# Shaping a nanobody against a Streptomyces DUF4232 domain-containing protein

The target, a DUF4232 domain-containing protein from Streptomyces: MFRFEVYAHAPNDHVVIKAVNTSSTRSCLVYNHPLIRFGGAKDPLPLLKGSNVMGGDVETVRPKGAVWASIPTATAAQKGSGKKTYATVEFSGSDLNGAPKGPPQRVDFRNAPVAVGASQVTYWQSTLNRAESYTKPKG

The starting nanobody: QVQLVESGGGLVQPGGSLRLSCAASRSLSDFSLVGWYRQAPGKERESVASHLSSGRINYADSVKGRFTISRDNAKNTVYLQMNSLKPEDTAVYYCTTADRRTDELSWGQGTQVTVSS

Folding the sequences together gives this model.
């Protein structure tokens, strides 16, 4: 059982997706990357190629542990792209095609709407710093 | 819902070899992952080797080139060949499966591997 959290990070140059394993006793696997849609988007964001690390397509999440993914948003923020007030997130399955698995969860940003534009999302990462390393602006 | 029985652990000198076996009570095709984790005293359990249903095989960096995971689907058995063993490989080794539906991990009872001169 997982709970999703989605944050825009200051200075609004990236968005973080966190998945928390709510089990107090069971480790679980997560695969590939989050399937995330902002607002009423028809398709999830595509994968940010090259964002995998060692084995890249699976992570073990301990009881009460978490995994992170990130979305670069600096360009959309500078252009004043339309802000979204919610996203829906679901997991990829273990198959090679990465078909959706489990029900989508809605995450609201009512306090901090985000501009995402045409962007991409990283693979799941075992630490926040690693996820952010793919999406921070250079320099 | 799955029984996993490890065997093959023991005491071995540095540089030696051991082969671990794990008999599963169900077809290995029921799992999105079969593999091996280990836990040394005072440390958290860590992945050693995994064989994903996609065909991908992953190893911890500390064991690459020394350990080999394999499986025999007809016997519902997973193996870990451990060569060039080092004292830091001393741990309880657990056979591990991930349920294809839930992705929750299940563990065997573990088998002790001790590498000591």
């Amino acid at each position: 059982m997982f709970r999703f959290e989605v944050y825009a990070h200051a200075p609004n140059d990236h968005v973080v997706i966190k998945a928390v394993n709510t089990s107090s006793t069971r480790s679980c696997l997560v695969y590939n990357h989050p399937l995330i849609r902002f607002g009423g988007a028809k398709d999830p964001l595509p994968l940010l190629k090259g964002s995998n690390v060692m084995g890249g397509d699976v992570e073990t999440v301990r009881p009460k542990g978490a995994v992170w993914a990130s979305i670069p948003t600096a360009t959309a923020a500078q252009k004043g792209s339309g802000k979204k007030t919610y996203a829906t997130v679901e997991f990829s399955g273990s198959d090679l095609n990465g078909a959706p698995k489990g029900p989508p969860q809605r995450v609201d940003f009512r306090n901090a709407p985000v501009a995402v534009g045409a962007s991409q999302v990283t693979y799941w990462q075992s630490t926040l710093n690693r996820a952010e390393s793919y999406t921070k602006p250079k320099g | 819902q799955v029984q996993l029985v490890e065997s093959g652990g023991g005491l071995v000198q540095p540089g030696g070899s051991l082969r671990l076996s794990c008999a599963a009570s169900r077809s290995l095709s029921d799992f999105s992952l079969v593999g091996w984790y280990r836990q040394a005293p005072g440390k958290e359990r860590e992945s050693v080797a995994s064989h994903l249903s996609s065909g991908r095989i992953n190893y911890a960096d500390s064991v690459k080139g020394r350990f080999t995971i394999s499986r025999d689907n007809a016997k519902n058995t997973v193996y870990l060949q451990m060569n060039s063993l080092k004292p830091e490989d001393t741990a309880v080794y657990y056979c591990t499966t991930a349920d294809r539906r839930t992705d929750e991990l299940s563990w065997g009872q573990g088998t002790q591997v001790t590498v000591s001169s």

The site includes target strand residues C28, L29, Y31, V58 and T60, with charged R26, D57, R62 and K101 in loops. The binder's CDR3 pairs its backbone with target S27 and L29, CDR1 meets L29 and Y31, CDR2 reaches D57 and V58, and the framework contacts T60 and R62.

Numbering runs sequentially along each chain and follows no antibody scheme. All structures and outcomes here come from computation, and no affinity is measured. Each variant is built from and compared with the best design so far, called the template.

## D103N and L105Y

What happens when CDR3 takes D103N and L105Y? The variant ranks lower and is set aside. Binder D103 forms a salt bridge with target K101 and a hydrogen bond with Y31, while binder L105 rests against target S27 and L29. Lost charge or added bulk could be responsible, but the variant cannot be placed reliably.

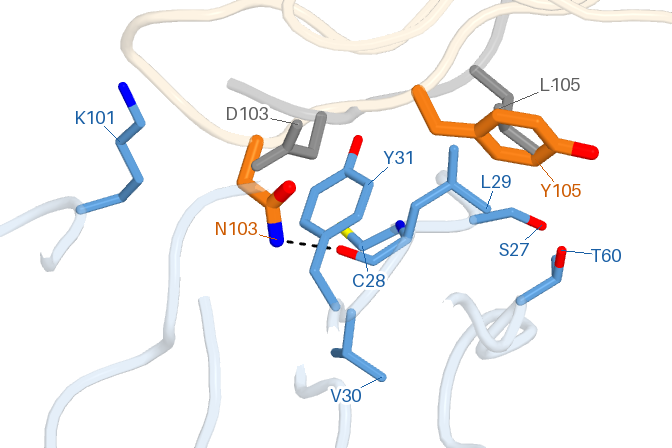
D103N and L105Y near target S27, L29, Y31 and K101, with old side chains gray, new ones orange and target residues blue. Throughout, dashed lines are the polar contacts of just the one model drawn; the text counts only contacts that most of the models share.

## D103E

How does a longer acid, D103E, fare? Predicted affinity is higher, and this becomes the template. Glutamate keeps the bonds to target L29, Y31 and K101 and adds packing against K101, perhaps because of its extra reach. Elsewhere, binder S53 gains a hydrogen bond to target S94.

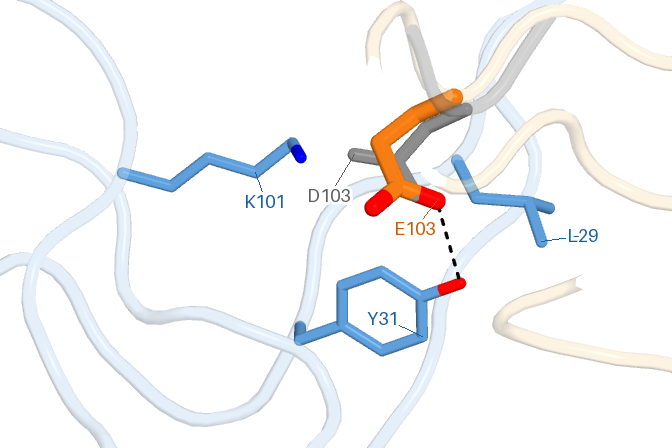
D103E beside target L29, Y31 and K101.

## S50V and R56Y

What do S50V and R56Y do in CDR2? The pair is predicted to weaken binding, so the template stays. Binder S50 only grazes target V58, whereas binder R56 has a salt bridge to target D57 that tyrosine cannot form. With no dependable model of the variant, neither change can be singled out.

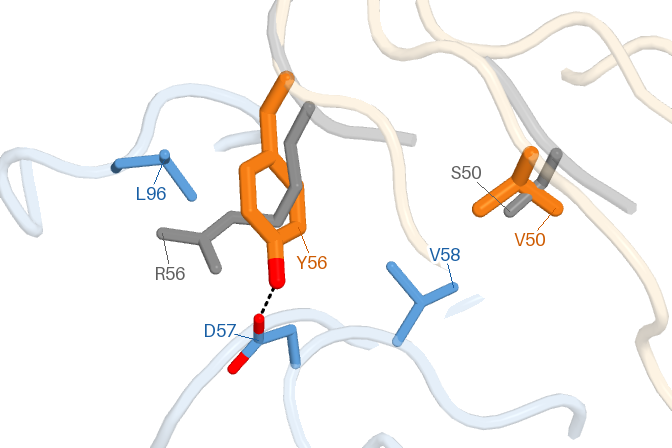
S50V and R56Y with target D57, V58 and L96.

## L33M and R101F

Where do L33M and R101F leave the design? It ranks higher, and both are carried forward. Binder M33 lies against target L29, as leucine does. Binder R101 hydrogen-bonds through its backbone to target K101, which F101 only brushes in this model. Removing a positive charge near that lysine may help, as may methionine's flexibility, but the contacts show no clear gain.

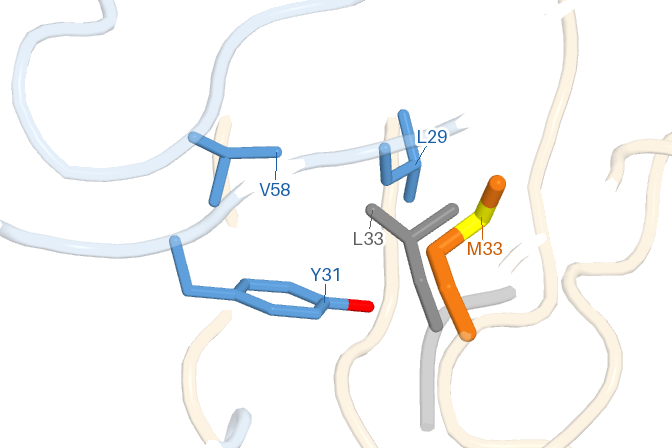
L33M among target L29, Y31 and V58.

## E103M

What if E103M makes this side chain nonpolar? Predicted affinity is lower, and glutamate stays. Methionine keeps the backbone bond to target L29 and touches F2, F91 and K101, but gives up the Y31 hydrogen bond and K101 salt bridge. Binder L105 trades target L29 for C28, and contacts with target M1 and L96 disappear. The new packing apparently cannot repay these losses.

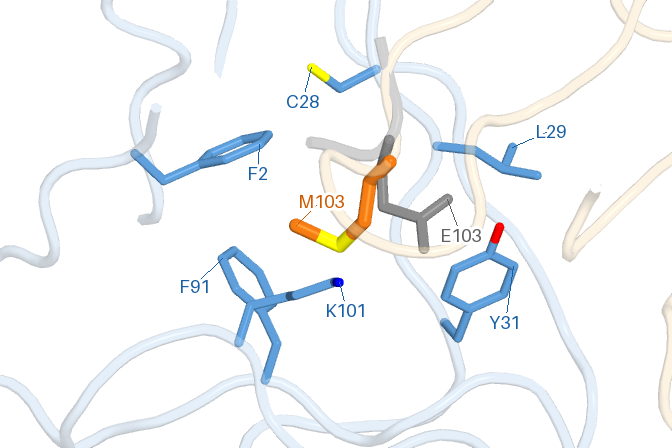
E103M with target F2, L29, Y31, F91 and K101.

## E103Q

How much does E103Q, an amide of nearly the same shape, alter things? It ranks far lower and is dropped. Glutamine can still form hydrogen bonds but cannot make a salt bridge with target K101. Although the variant's placement is uncertain, this single change suggests that the negative charge matters.

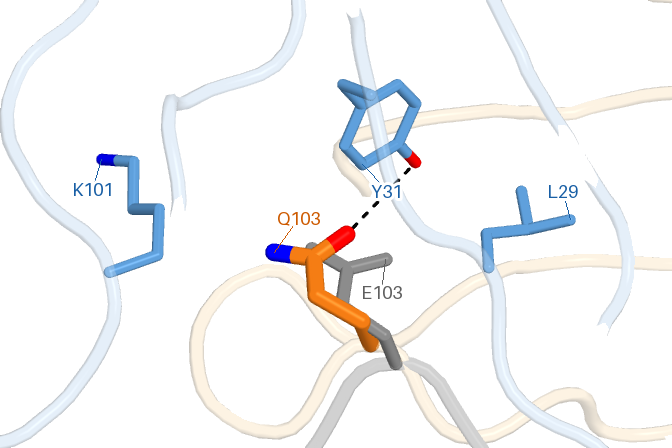
E103Q beside target L29, Y31 and K101.

## A98L and S106N

What follows from A98L with S106N? They are predicted to destabilize the complex greatly, and neither is kept. Binder A98 sits against target L29, while binder S106 hardly reaches target R26. Leucine may crowd a space that suits alanine, though no reliable structure confirms this.

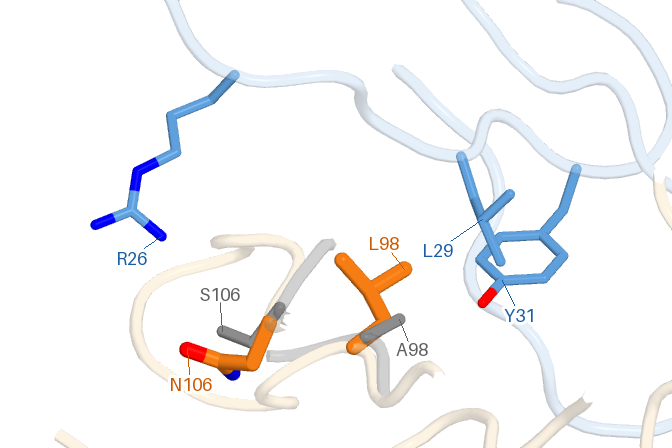
A98L and S106N laid onto the template's pose, near target R26, L29 and Y31.

## R56Y, R100K and E104Y

How do R56Y, R100K and E104Y act together? The variant is predicted to bind more tightly and becomes the template. Like the glutamate it replaces, binder Y104 contacts target R26 and C28, but it also reaches S23 and hydrogen-bonds to the M1 backbone. A ring tipped with a hydroxyl plausibly suits this partly polar patch. Binder K100 preserves the backbone bond to target K101.

Binder Y56 gives up arginine's bonds to target D57 and S94 and lies against target G56 and L96. Contact with L96 also passes from binder S54 to L52. R56Y has now appeared in both a losing and a winning combination, so its own effect remains unknown.

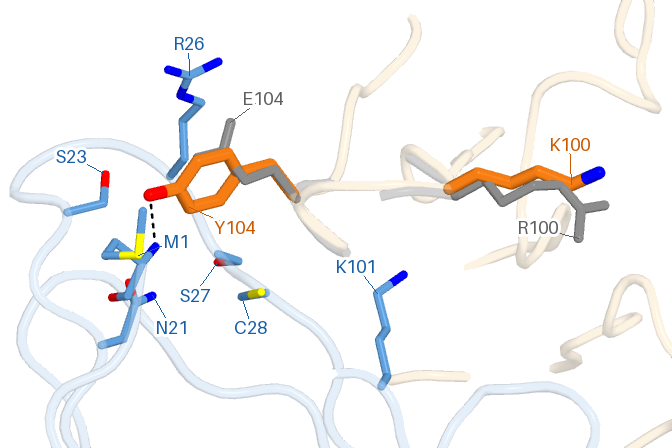
E104Y and R100K with target M1, S23, R26, C28 and K101.

## Y104R and L105P

And the neighboring changes Y104R and L105P? Predicted affinity is far lower, leaving the template in place. No trustworthy pose emerges, but chemistry suggests two causes. Arginine brings positive charge toward target R26, and proline lacks an amide hydrogen and could disrupt the backbone pairing of binder 105 with target S27.

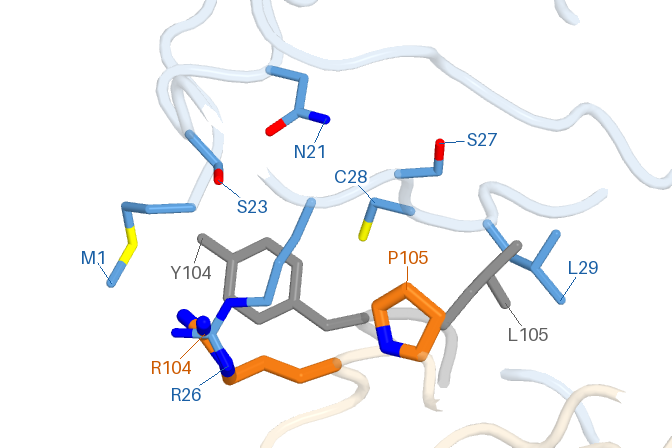
Y104R and L105P laid onto the template's pose, near target M1, R26, S27 and L29.

## Y59N and L105W

What comes of Y59N with L105W? The variant ranks far lower and is discarded. Binder Y59 scarcely meets target G55, while binder L105 fits against target S27 and L29. Tryptophan may be too large there, or Y59 may support the nanobody's own fold; the model is too uncertain to say.

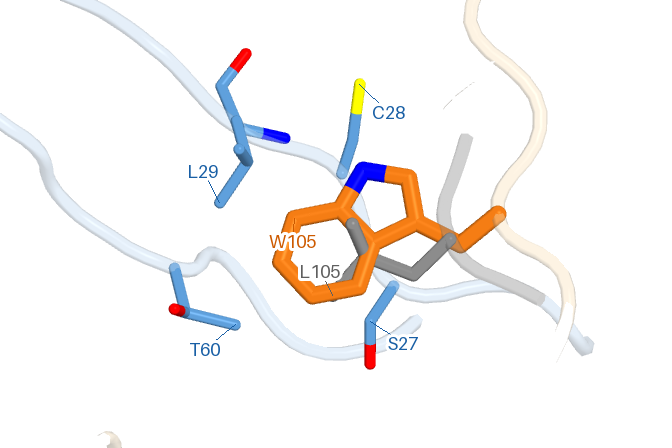
L105W laid onto the template's pose, beside target S27, C28, L29 and T60.

## M33V and E103Y

How does the interface respond to M33V and E103Y? Binding is predicted to be much weaker, so neither stays. Tyrosine cannot supply the salt bridge to target K101, and the shorter valine may reach target L29 less well. Both are inferences, since the new contacts are unresolved.

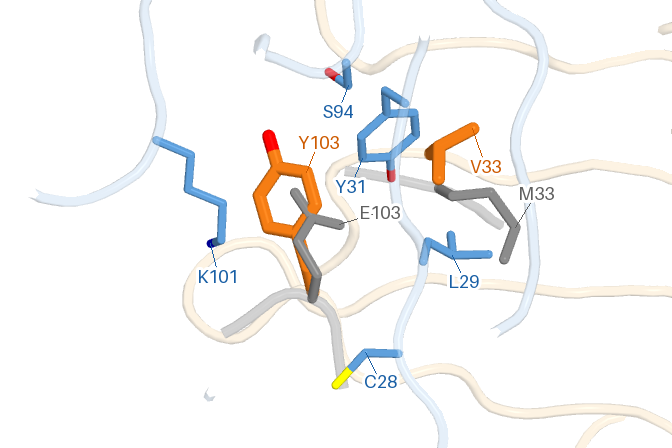
E103Y and M33V with target L29, Y31, S94 and K101.

## S54G and N58P

What happens when S54G and N58P bring glycine and proline into CDR2? They are predicted to stabilize the complex, and both join the template. Binder 54 goes from resting on target D95 to skimming S94 and D95. Binder 58 loses its hydrogen bonds to the backbone of target G55 and G56 and only grazes V58. Binder S53, however, regains a hydrogen bond to target S94 that the preceding template lacks. A more favorable loop shape may explain what the direct contacts do not.

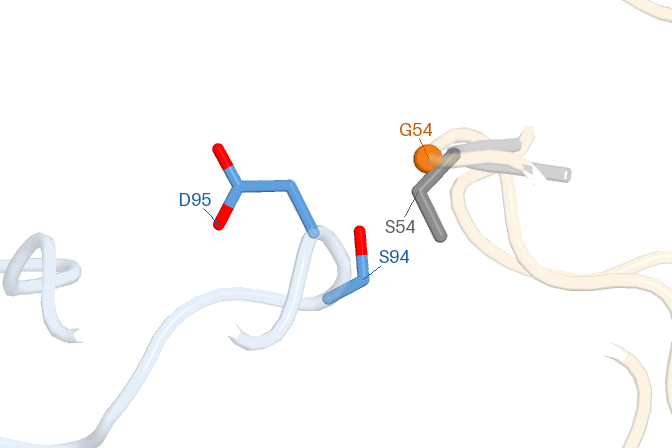
S54G beside target S94 and D95.

## G54R

What does G54R do near the target's acidic D95? It ranks lower, and glycine remains. Arginine touches target D95 and L96 without forming a salt bridge, while binder L52 loses its contacts with target V58 and L96. The new contact seems to cost more useful hydrophobic packing.

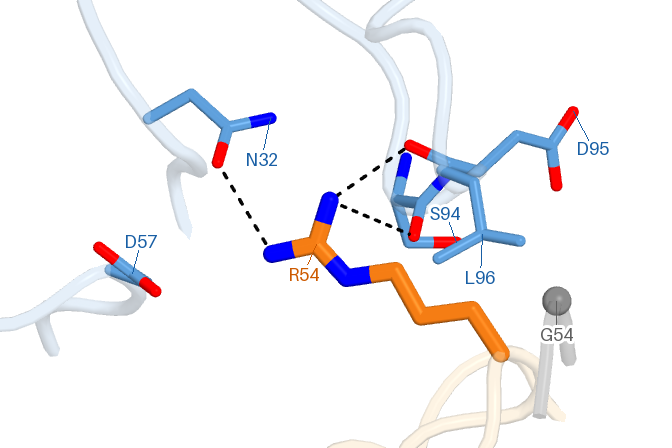
G54R with target D57, S94, D95 and L96.

## S53G and L105D

How do S53G and L105D compare with the template? Predicted affinity falls sharply, and both are dropped. Glycine removes the hydroxyl from a residue that hydrogen-bonds to target S94, and aspartate puts a charge beside the target's nonpolar L29. Either could hurt, and the variant has no well-defined pose.

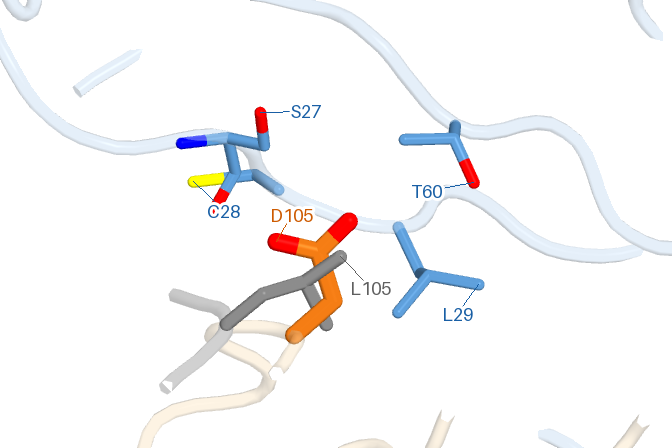
L105D near target S27, C28, L29 and T60.

## Y56F and A98L

What about Y56F with A98L? The pair ranks far lower and is not kept. In the template, binder Y56 now hydrogen-bonds to target D57, which a phenylalanine side chain cannot do. Leucine may again crowd target L29, but the uncertain model cannot separate these effects.

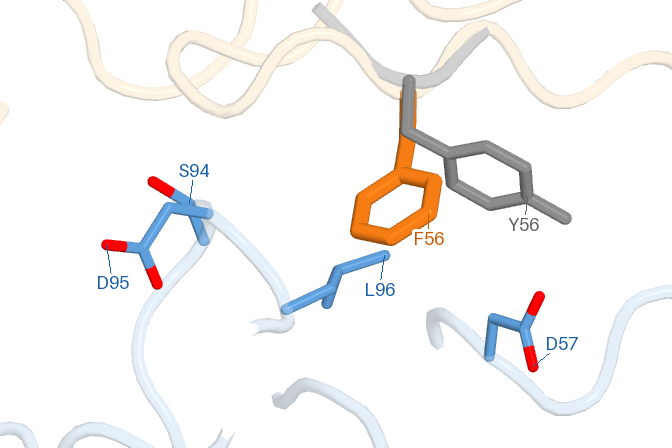
Y56F laid onto the template's pose, near target D57, S94, D95 and L96.

## L52P and D99S

Where do L52P and D99S lead? The variant is predicted to bind far more weakly, and the template stands. Binder L52 nestles against target Y31, V58 and L96, whereas binder D99 has only marginal contact with target K101. Losing that leucine's packing is a plausible cause, though the variant cannot be positioned with confidence.

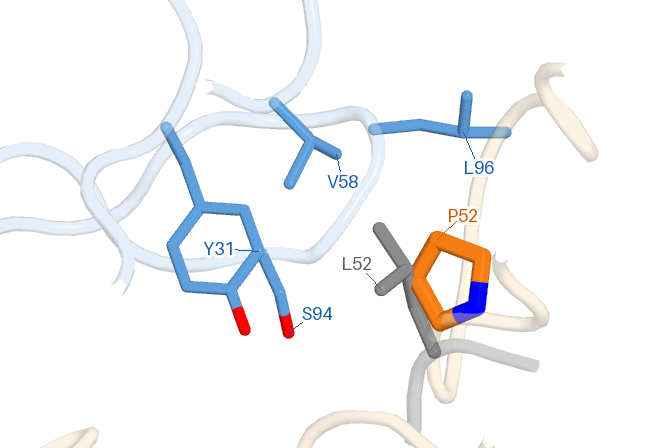
L52P among target Y31, V58, S94 and L96.

## A98F

What does A98F do alone? Predicted affinity is far lower, so alanine stays. No credible pose shows where the ring goes, but this isolated change agrees with both A98L variants: there seems to be little room beside target L29.

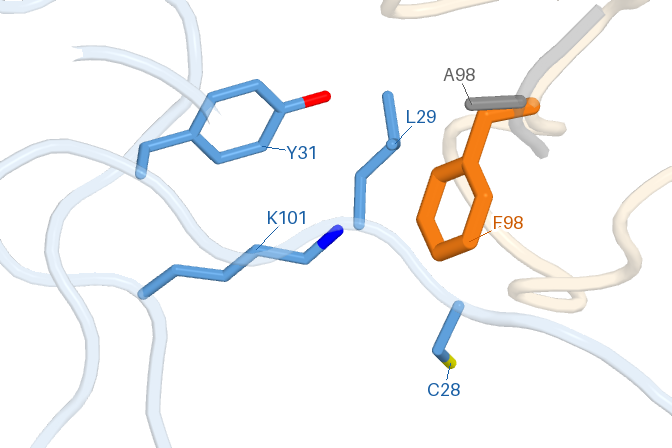
A98F laid onto the template's pose, near target C28, L29, Y31 and K101.

## The resulting design and what the target wants

The best design overall: QVQLVESGGGLVQPGGSLRLSCAASRSLSDFSMVGWYRQAPGKERESVASHLSGGYIPYADSVKGRFTISRDNAKNTVYLQMNSLKPEDTAVYYCTTADKFTEYLSWGQGTQVTVSS

It carries L33M, S54G, R56Y, N58P, R100K, R101F, D103E and E104Y. It ranks far higher than the start, and its interface is predicted with moderate confidence.

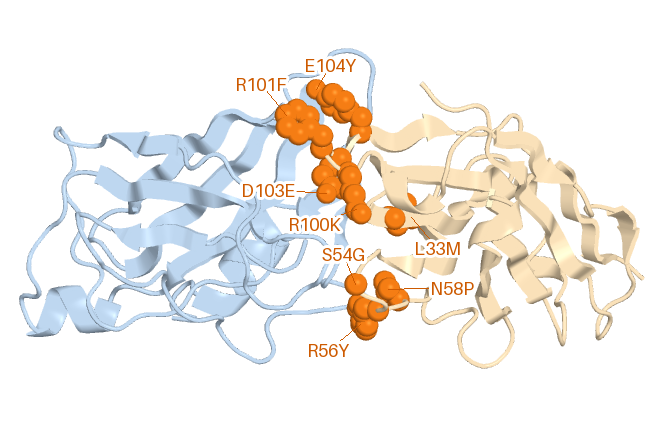
The final complex, with the target pale blue, the binder pale orange and side chains that differ from the start as orange spheres.

The predictions favor a CDR3 whose backbone pairs with target L29 and S27 through binder 103 and 105, and bonds to target K101 through binder 100 and 101. The clearest side-chain preferences, each tested alone, are glutamate at binder 103, facing target Y31 and K101, and a small residue at binder 98. Combined changes also point to tyrosine at 104 and leucine at 105.

Around this core, the favored binder sets hydrophobic M33 against target L29 and hydrophobic L52 against target Y31, V58 and L96. Binder S32, S53 and Y56 hydrogen-bond to target Y31, S94 and D57, respectively, with glycine at binder 54 and proline at 58 possibly shaping CDR2. Framework Y37 and E44 hold target T60 and R62, though they are never varied.

The predictions argue against an uncharged residue at binder 103, bulk at 98 and arginine at 54. Less certainly, because these changes come in pairs, they also discourage proline at 52 and an aromatic, acidic or proline residue at 105.